Researcher: The target is a bacterial XRE family transcriptional regulator, or possibly one domain of it.

Target sequence: MPLGETISAARKKLGYSQKELAEKLMKDEGGAISAQYLNDIEHDRRQPSSESLLRRLAEVLEIPIEVLLYQVGQLPADVRGQNASPERIQAAYQAFRRNIEG

Starting minibinder: SNVELIRRMARIFARQGKVSQQEFDDLNDALNDVIANPLASAAERQEASKIISAALDAQGTTDPRRLRRLYTEIARRLGRLLRMSGARRLLNQ

Modelled complex:
Amino acid sequence: MPLGETISAARKKLGYSQKELAEKLMKDEGGAISAQYLNDIEHDRRQPSSESLLRRLAEVLEIPIEVLLYQVGQLPADVRGQNASPERIQAAYQAFRRNIEG
Amino acid sequence: SNVELIRRMARIFARQGKVSQQEFDDLNDALNDVIANPLASAAERQEASKIISAALDAQGTTDPRRLRRLYTEIARRLGRLLRMSGARRLLNQ
């Protein structure tokens, strides 16, 4: 499922307008994001500009951060920084693949 | 259909009627479907985008005069969108 659809569905479930949700989401530079930017995110024209914004989205919408990270195709920052061997990386992806398939 | 939704919403906005959050969301989704459709012209995408912007502004304003102007603008633009033959075909699918 695309990131935008996940965000849109969660927002609607919580009863927020796009304006109301955007006001709860702060840019790295400060200030709330615009409702237009949120609309673009919800329709997959733009991605959240930072992991901190993505984590704030997850928090406000009550979505596990790992779900949003998966949908944007990113590993969590702490995992990205590790110096894993090629063999451990392959094993990790094999385990992940098994769990995703069920 | 999205044509019926847009026609209905145009009448509500023109009459300065109340619009529910569900109706704003449904309209938003329909207009974004126009923008996302690869067959839509640049003019159709632009008109849909302007309606989306006006609707977002309307949900954020408490000024009655600005709200009335925004609703009038939305109604006019929805009418324009329905008169665009490509957009009508896209919405009817």
């Amino acid at each position: 499922m695309p990131l935008g659809e996940t965000i849109s569905a969660a927002r609607k479930k919580l009863g927020y307008s796009q304006k109301e949700l955007a006001e709860k989401l702060m840019k790295d530079e400060g200030g709330a994001i615009s409702a237009q930017y949120l609309n673009d995110i919800e329709h997959d024209r733009r991605q959240p500009s930072s992991e901190s914004l993505l984590r704030r989205l997850a928090e406000v919408l009550e979505i596990p951060i790992e779900v949003l990270l998966y949908q944007v195709g990113q590993l969590p920052a702490d995992v990205r920084g590790q110096n894993a061997s090629p063999e451990r990386i392959q094993a990790a992806y094999q385990a992940f693949r098994r769990n995703i398939e069920g | 259909s999205n044509v019926e939704l847009i026609r209905r919403m145009a009448r509500i906005f023109a009459r300065q009627g109340k619009v529910s959050q569900q109706e704003f969301d449904d309209l938003n989704d329909a207009l974004n479907d126009v923008i996302a459709n690869p067959l839509a012209s640049a003019a159709e995408r632009q008109e849909a985008s302007k309606i989306i912007s006006a609707a977002l502004d309307a949900q954020g304003t408490t000024d009655p005069r600005r709200l009335r102007r925004l609703y009038t603008e939305i109604a006019r633009r929805l009418g324009r969108l329905l008169r665009m033959s490509g957009a009508r075909r896209l919405l009817n699918q």

Modeller: All structures here are computed rather than measured, and each change in binding reflects how a prediction rates that variant's interface.

Researcher: The first candidate gives the binder arginine in place of Asn28, glutamate in place of Ser53 and arginine in place of Leu56. How does it fare?

Modeller: The predicted effect is strongly negative. In the starting design, Asn28 on helix 2 hydrogen-bonds to the target's Gln18, Asn39 and His43. On helix 3, Leu56 rests against target Gln18 and Ala35, while Ser53 only grazes Gln36. The candidate has no reliable pose. Long arginines may crowd these sites, but no single mutation can be blamed.

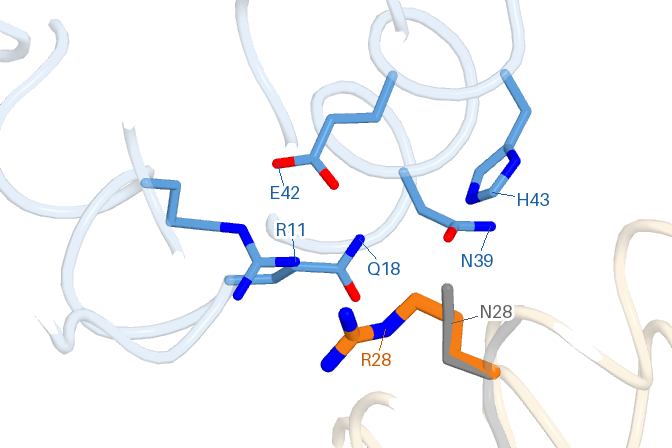
Arginine in place of Asn28, overlaid on the earlier pose near target Gln18, Asn39 and His43, with the old side chain gray, the new one orange and target residues blue. In every panel, a dashed line is a polar contact in that particular model; the text follows the consensus of the predictions, so the two can differ.

Researcher: What about phenylalanine in place of Gln21, glycine in place of Asp25 and aspartate in place of Leu56?

Modeller: That comes out far behind in the prediction, with no dependable placement. Gln21 normally touches the target's Ser17, while Asp25 forms a salt bridge with Arg11 and leans on Lys12. Glycine has no side chain to do either, and aspartate puts a charge where leucine offers nonpolar packing. Either could contribute.

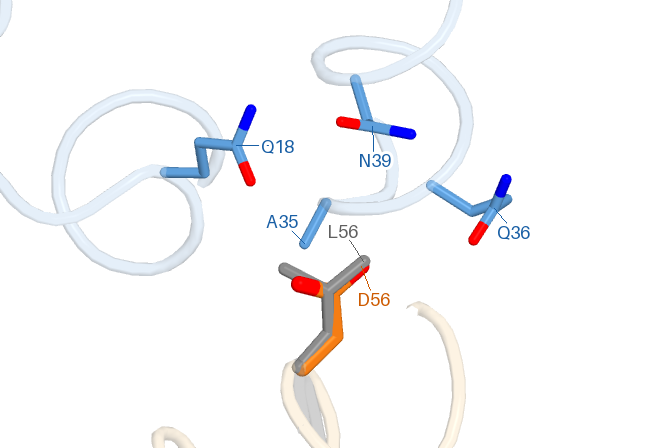
Aspartate in place of Leu56, overlaid on the earlier pose near target Gln18 and Ala35.

Researcher: And lysine in place of Asn28, alone?

Modeller: Predicted binding is sharply reduced. This mutation is enough to leave the pose uncertain. I infer that a long, positive side chain fits poorly among the target's Gln18, Asn39 and His43, where the compact, neutral asparagine sits.

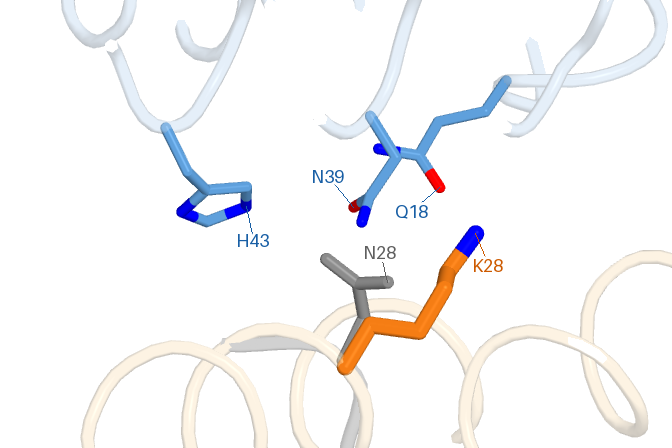
Lysine in place of Asn28, overlaid on the earlier pose beside target Gln18, Asn39 and His43.

Researcher: Next is glutamine in place of Asn28, histidine in place of Asn32 and lysine in place of Ser53.

Modeller: The set is expected to hurt badly, and no convincing complex emerges. Asn32, a helical turn beyond Asn28, hydrogen-bonds to the target's Asn39, His43 and Arg45 and packs against His43. Enlarging both asparagines may upset this shared network, though the lysine could also matter.

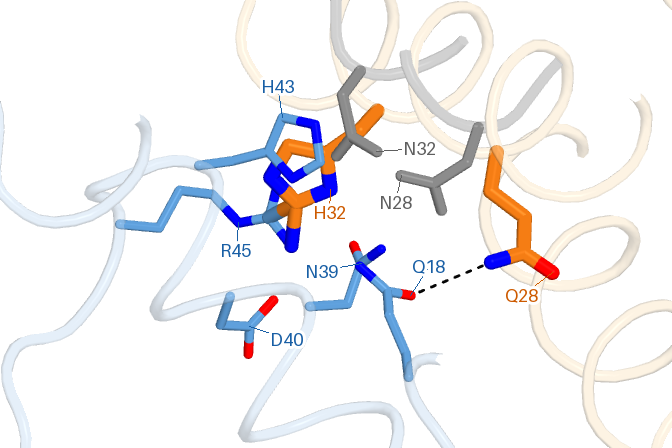
Histidine in place of Asn32 and glutamine in place of Asn28, with target Gln18, Asn39, His43 and Arg45.

Researcher: What does leucine in place of Gln21 do?

Modeller: Predicted binding is improved, and this becomes the running best. Where glutamine touches only Ser17, leucine lies along the target's loop of Gly15, Tyr16 and Ser17. Glycine leaves the loop's backbone accessible, and a nonpolar side chain can probably cover it without the cost of stripping water from an amide.

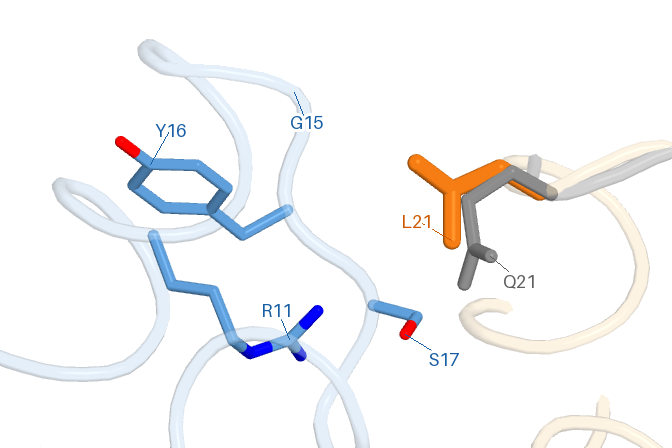
Leucine in place of Gln21, with target Gly15, Tyr16 and Ser17.

Researcher: With Leu21 kept, how about aspartate in place of Ala36, valine in place of Ile52 and isoleucine in place of Leu90?

Modeller: Together they are predicted to be neutral, so none is kept. Asp36 gains a salt bridge to the target's Arg45, where alanine has no lasting contact. Position 52 goes from brushing target Asn39 to brushing Gln36 and Asn39, and position 90, on helix 5, stays off the interface.

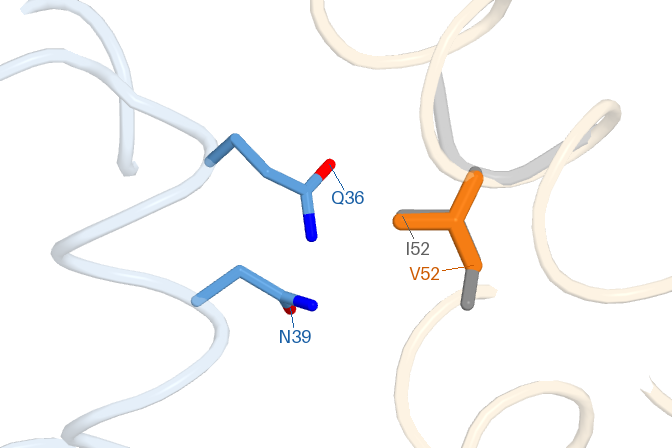
Valine in place of Ile52, near target Gln36 and Asn39.

Researcher: And aspartate in place of Ala36 by itself?

Modeller: Predicted binding is essentially unchanged, and the running best stands. The salt bridge to target Arg45 appears again. That arginine is on a loop, and pairing exposed charges may gain little over leaving them in water.

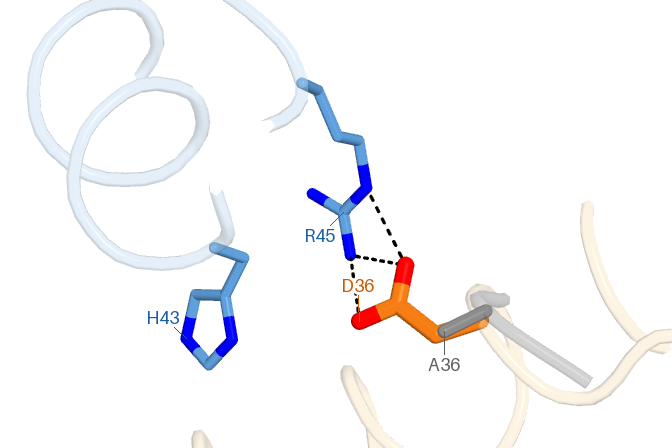
Aspartate in place of Ala36, near target His43 and Arg45.

Researcher: Now take tyrosine in place of Leu21, threonine in place of Asn28 and serine in place of Leu56.

Modeller: This candidate falls far behind in the prediction and lacks a trustworthy pose. It alters the packing on the target's Gly15 loop, removes the Asn28 amide, and shrinks the side chain covering target Gln18, Ala35 and Gln36. Their separate effects are unknown.

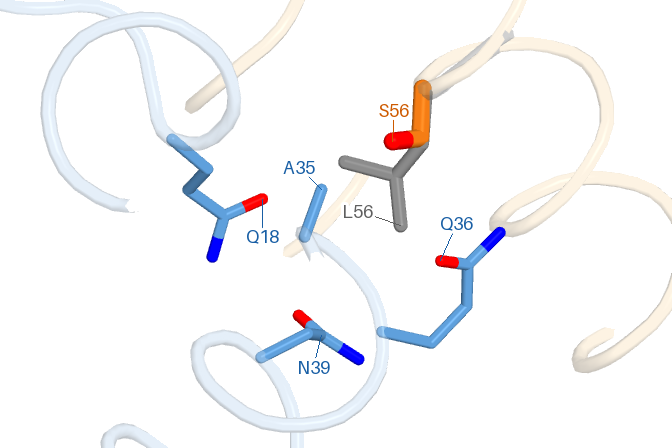
Serine in place of Leu56, overlaid on the earlier pose near target Gln18, Ala35 and Gln36.

Researcher: What happens with glycine in place of the binder's Arg15?

Modeller: The predicted effect is neutral, and the mutation is set aside. Neither residue at this helix 1 position holds a contact with the target, which probably explains it.

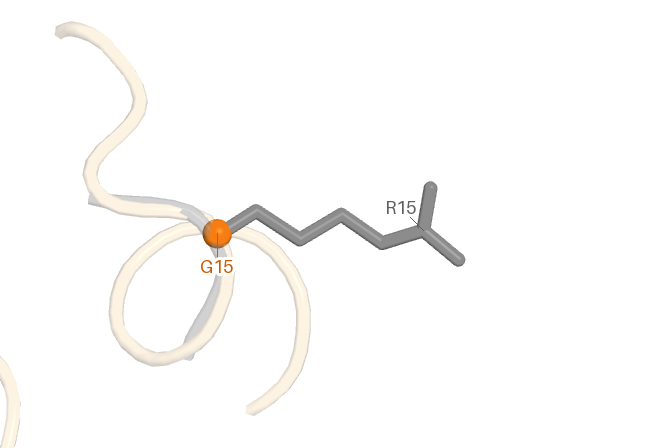
Glycine in place of Arg15, with no target residue close enough to draw.

Researcher: How about glycine in place of Asp25, alanine in place of Asp29 and arginine in place of Leu56?

Modeller: They are predicted to be highly deleterious, leaving the binder's position unresolved. Asp25 and Asp29 pair with the target's Arg11 and Lys12, respectively. Removing both acids may release that positive patch, but the arginine replacing leucine's packing is another possible cause.

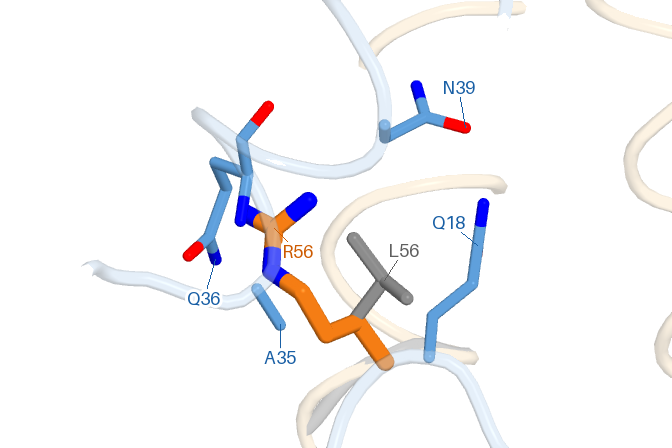
Arginine in place of Leu56, overlaid on the earlier pose near target Gln18, Ala35 and Gln36.

Researcher: Then asparagine in place of Asp25, glycine in place of Asp33 and aspartate in place of Ala36?

Modeller: This one comes out ahead in the prediction, and all three mutations enter the running best. Asn25 trades the salt bridge with target Arg11 for a hydrogen bond and still packs on Lys12. Asp36 pairs with Arg45, position 33 has no stable contact before or after, and Asn28 loses its bond to target His43.

Since Asp36 alone is neutral, the gain probably involves another mutation or the combination. Removing two acids from an acid-rich helix might ease repulsion, but the contacts don't settle it.

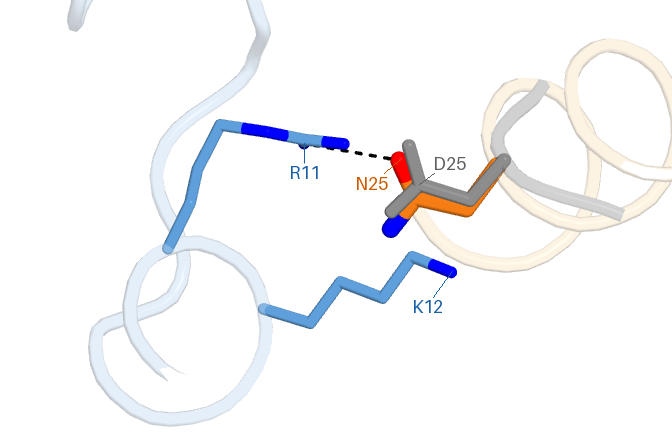
Asparagine in place of Asp25, with target Arg11 and Lys12.

Researcher: From there, what about tyrosine in place of Asn28, tyrosine in place of Asp36 and aspartate in place of Gln59?

Modeller: Predicted binding drops steeply, with no credible pose. The mutations remove Asn28's amide, which bonds to target Gln18 and Asn39, and the acid paired with Arg45. Gln59 only skims target Ser17, Gln18 and Lys19. A ring may be too bulky at 28, though that isn't isolated here.

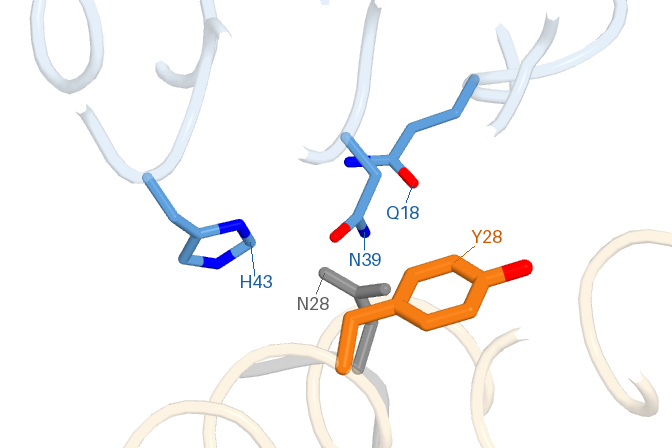
Tyrosine in place of Asn28, with target Gln18, Asn39 and His43.

Researcher: And phenylalanine in place of Asn28, arginine in place of Asp29 and phenylalanine in place of Leu56?

Modeller: These are expected to hurt severely, and the binder finds no settled position. Large rings replace both Asn28 and Leu56 beside the target's Gln18, and a positive charge replaces the acid paired with Lys12. Crowding and repulsion are both plausible.

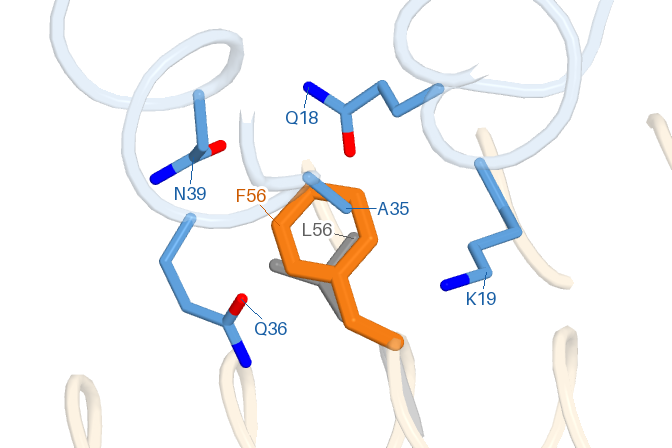
Phenylalanine in place of Leu56, overlaid on the earlier pose near target Gln18 and Ala35.

Researcher: Consider histidine in place of Leu21, glutamine in place of Asn25 and lysine in place of Asp29.

Modeller: The predicted effect is heavily negative, and the pose is again unreliable. Histidine brings polarity to the contact with the target's Gly15 loop, glutamine lengthens the side chain bonded to Arg11, and lysine would face Lys12 with a like charge. That reversal is a suspect, but it never appears alone.

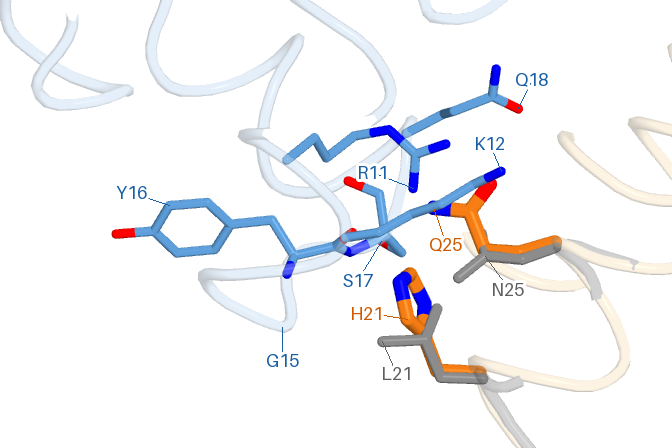
Histidine in place of Leu21 and glutamine in place of Asn25, overlaid on the earlier pose near target Arg11, Lys12, Gly15 and Tyr16.

Researcher: What of phenylalanine in place of Leu21, glutamine in place of Leu56 and aspartate in place of Gly60?

Modeller: Predicted binding stays about level, so the running best holds. Phe21 keeps the target's Gly15 and Tyr16, exchanging Ser17 for Lys12. Gln56 still packs on Ala35 and hydrogen-bonds to its backbone and to Gln18. Asp60 presses on target Lys19, which glycine hardly reaches, but lies near the negative Glu20 and Glu23.

The binder's Asp57 also gains a salt bridge to Lys19, and its Gln59 settles against Ser17. Gains and costs may cancel, but positions 21 and 56 appear to allow alternatives.

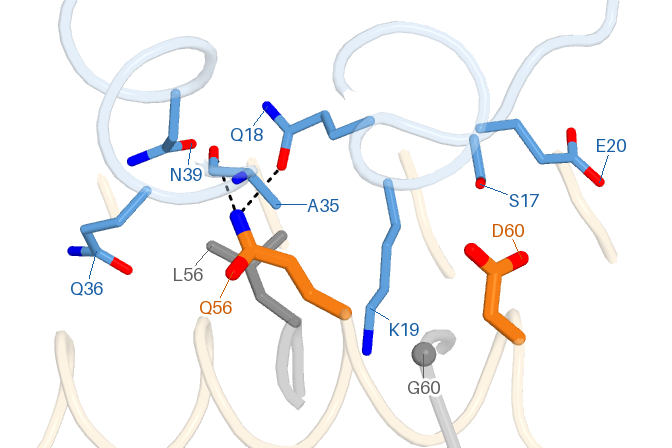
Glutamine in place of Leu56 and aspartate in place of Gly60, with target Gln18, Lys19, Glu20 and Ala35.

Researcher: How does glutamate in place of Ile35 fare?

Modeller: It is predicted to be deleterious. Isoleucine packs against the target's Arg45, and glutamate keeps that contact while adding a salt bridge, so the contacts alone don't explain the loss. Perhaps arginine's hydrocarbon stem favors a nonpolar neighbor, with the binder's Asp36 already answering its charge.

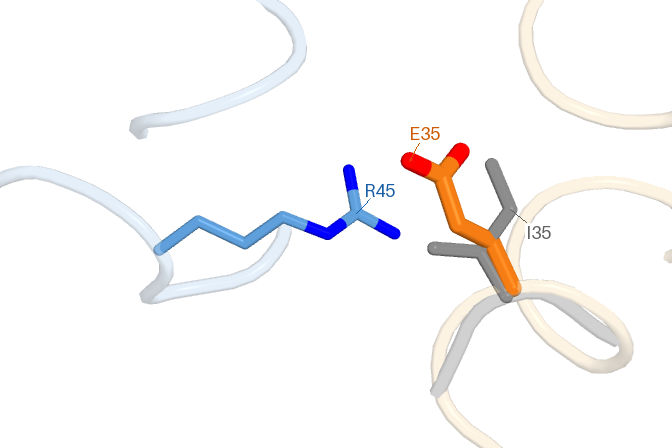
Glutamate in place of Ile35, beside target Arg45.

Researcher: And glutamine in place of Asn32?

Modeller: That lands far behind in the prediction. Glutamine still bonds to target Asn39 and Arg45 and rests on His43, but the hydrogen bond to His43 disappears, as does Ile35's packing on Arg45. The amide is the same and only a methylene is added, so this site seems to need asparagine's exact reach.

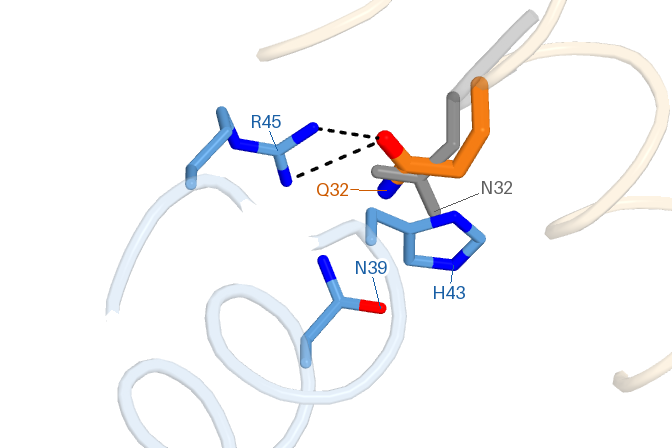
Glutamine in place of Asn32, with target Asn39, His43 and Arg45.

Researcher: What about leucine in place of Asn28?

Modeller: The prediction shows no real change in binding, and asparagine stays. Leucine gives up the hydrogen bonds to target Gln18 and Asn39 and merely brushes Gln18, so those bonds seem dispensable in this design. Leucine is neutral and shaped much like asparagine, which suggests that lysine's trouble here comes from length or charge.

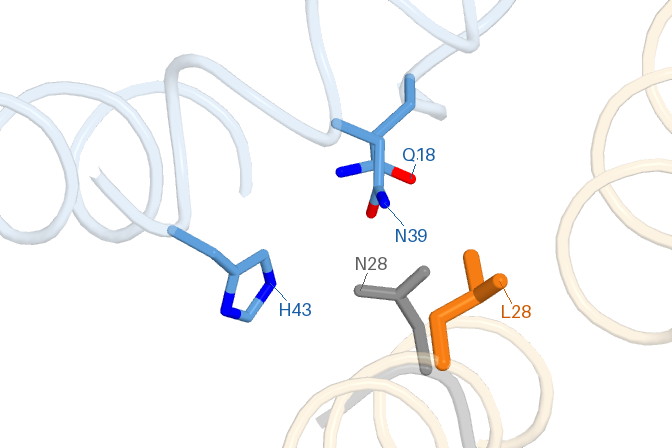
Leucine in place of Asn28, with target Gln18, Asn39 and His43.

Researcher: And alanine in place of Lys50?

Modeller: It is expected neither to help nor to hurt, and is not kept. This helix 3 position makes no sustained target contact with either side chain.

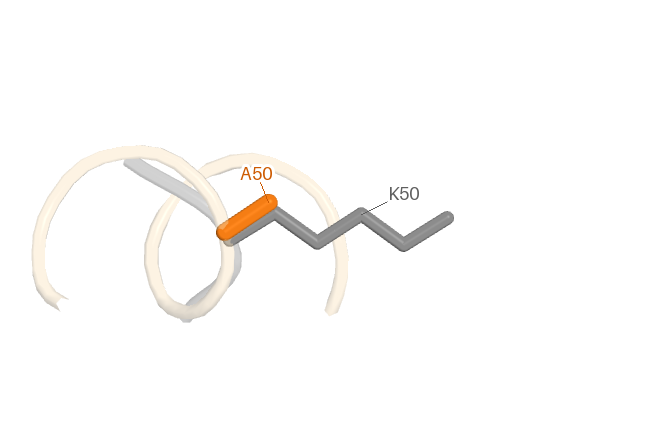
Alanine in place of Lys50, with no target residue near enough to draw.

Researcher: Which design is best overall?

Modeller: The one with leucine in place of Gln21, asparagine in place of Asp25, glycine in place of Asp33 and aspartate in place of Ala36. It comes out far ahead of the start in the prediction, with a confidently modelled interface.

Final sequence: SNVELIRRMARIFARQGKVSLQEFNDLNDALNGVIDNPLASAAERQEASKIISAALDAQGTTDPRRLRRLYTEIARRLGRLLRMSGARRLLNQ

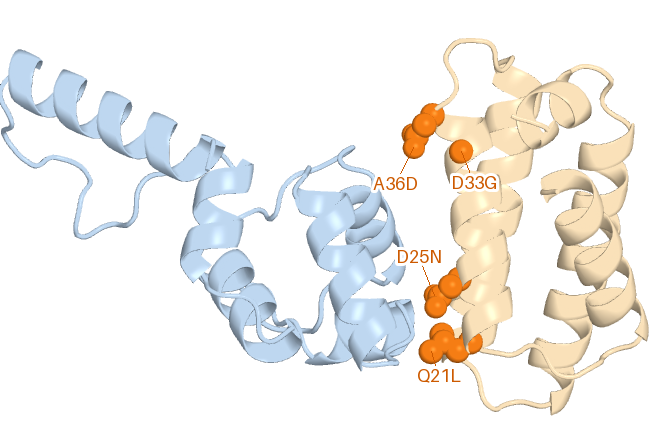
The final complex, with the target pale blue, the binder pale orange and side chains that differ from the start as orange spheres.

Researcher: So what does this target want from a binder?

Modeller: The predictions favor an interface carried mainly by helix 2. Position 21 suits a nonpolar side chain such as leucine against the target's Gly15, Tyr16 and Ser17. Asn25 and Asp29 meet Arg11 and Lys12, and position 25 needs no charge. Position 28 takes a compact, neutral residue, asparagine or leucine, while 32 favors asparagine for bonding to target Asn39, His43 and Arg45. Ile35 supplies nonpolar packing on Arg45, and Asp36 adds a salt bridge that is neutral alone. From helix 3, Leu56 covers target Gln18 and Ala35, with glutamine tolerated in one combination.

The predictions argue against lysine at 28, glutamine at 32 and glutamate at 35. Rings at 28, positive residues at 29, glycine at 25 and charges at 56 also look risky, though only in combinations. Against this target, side chains that fit appear to count for more than added salt bridges.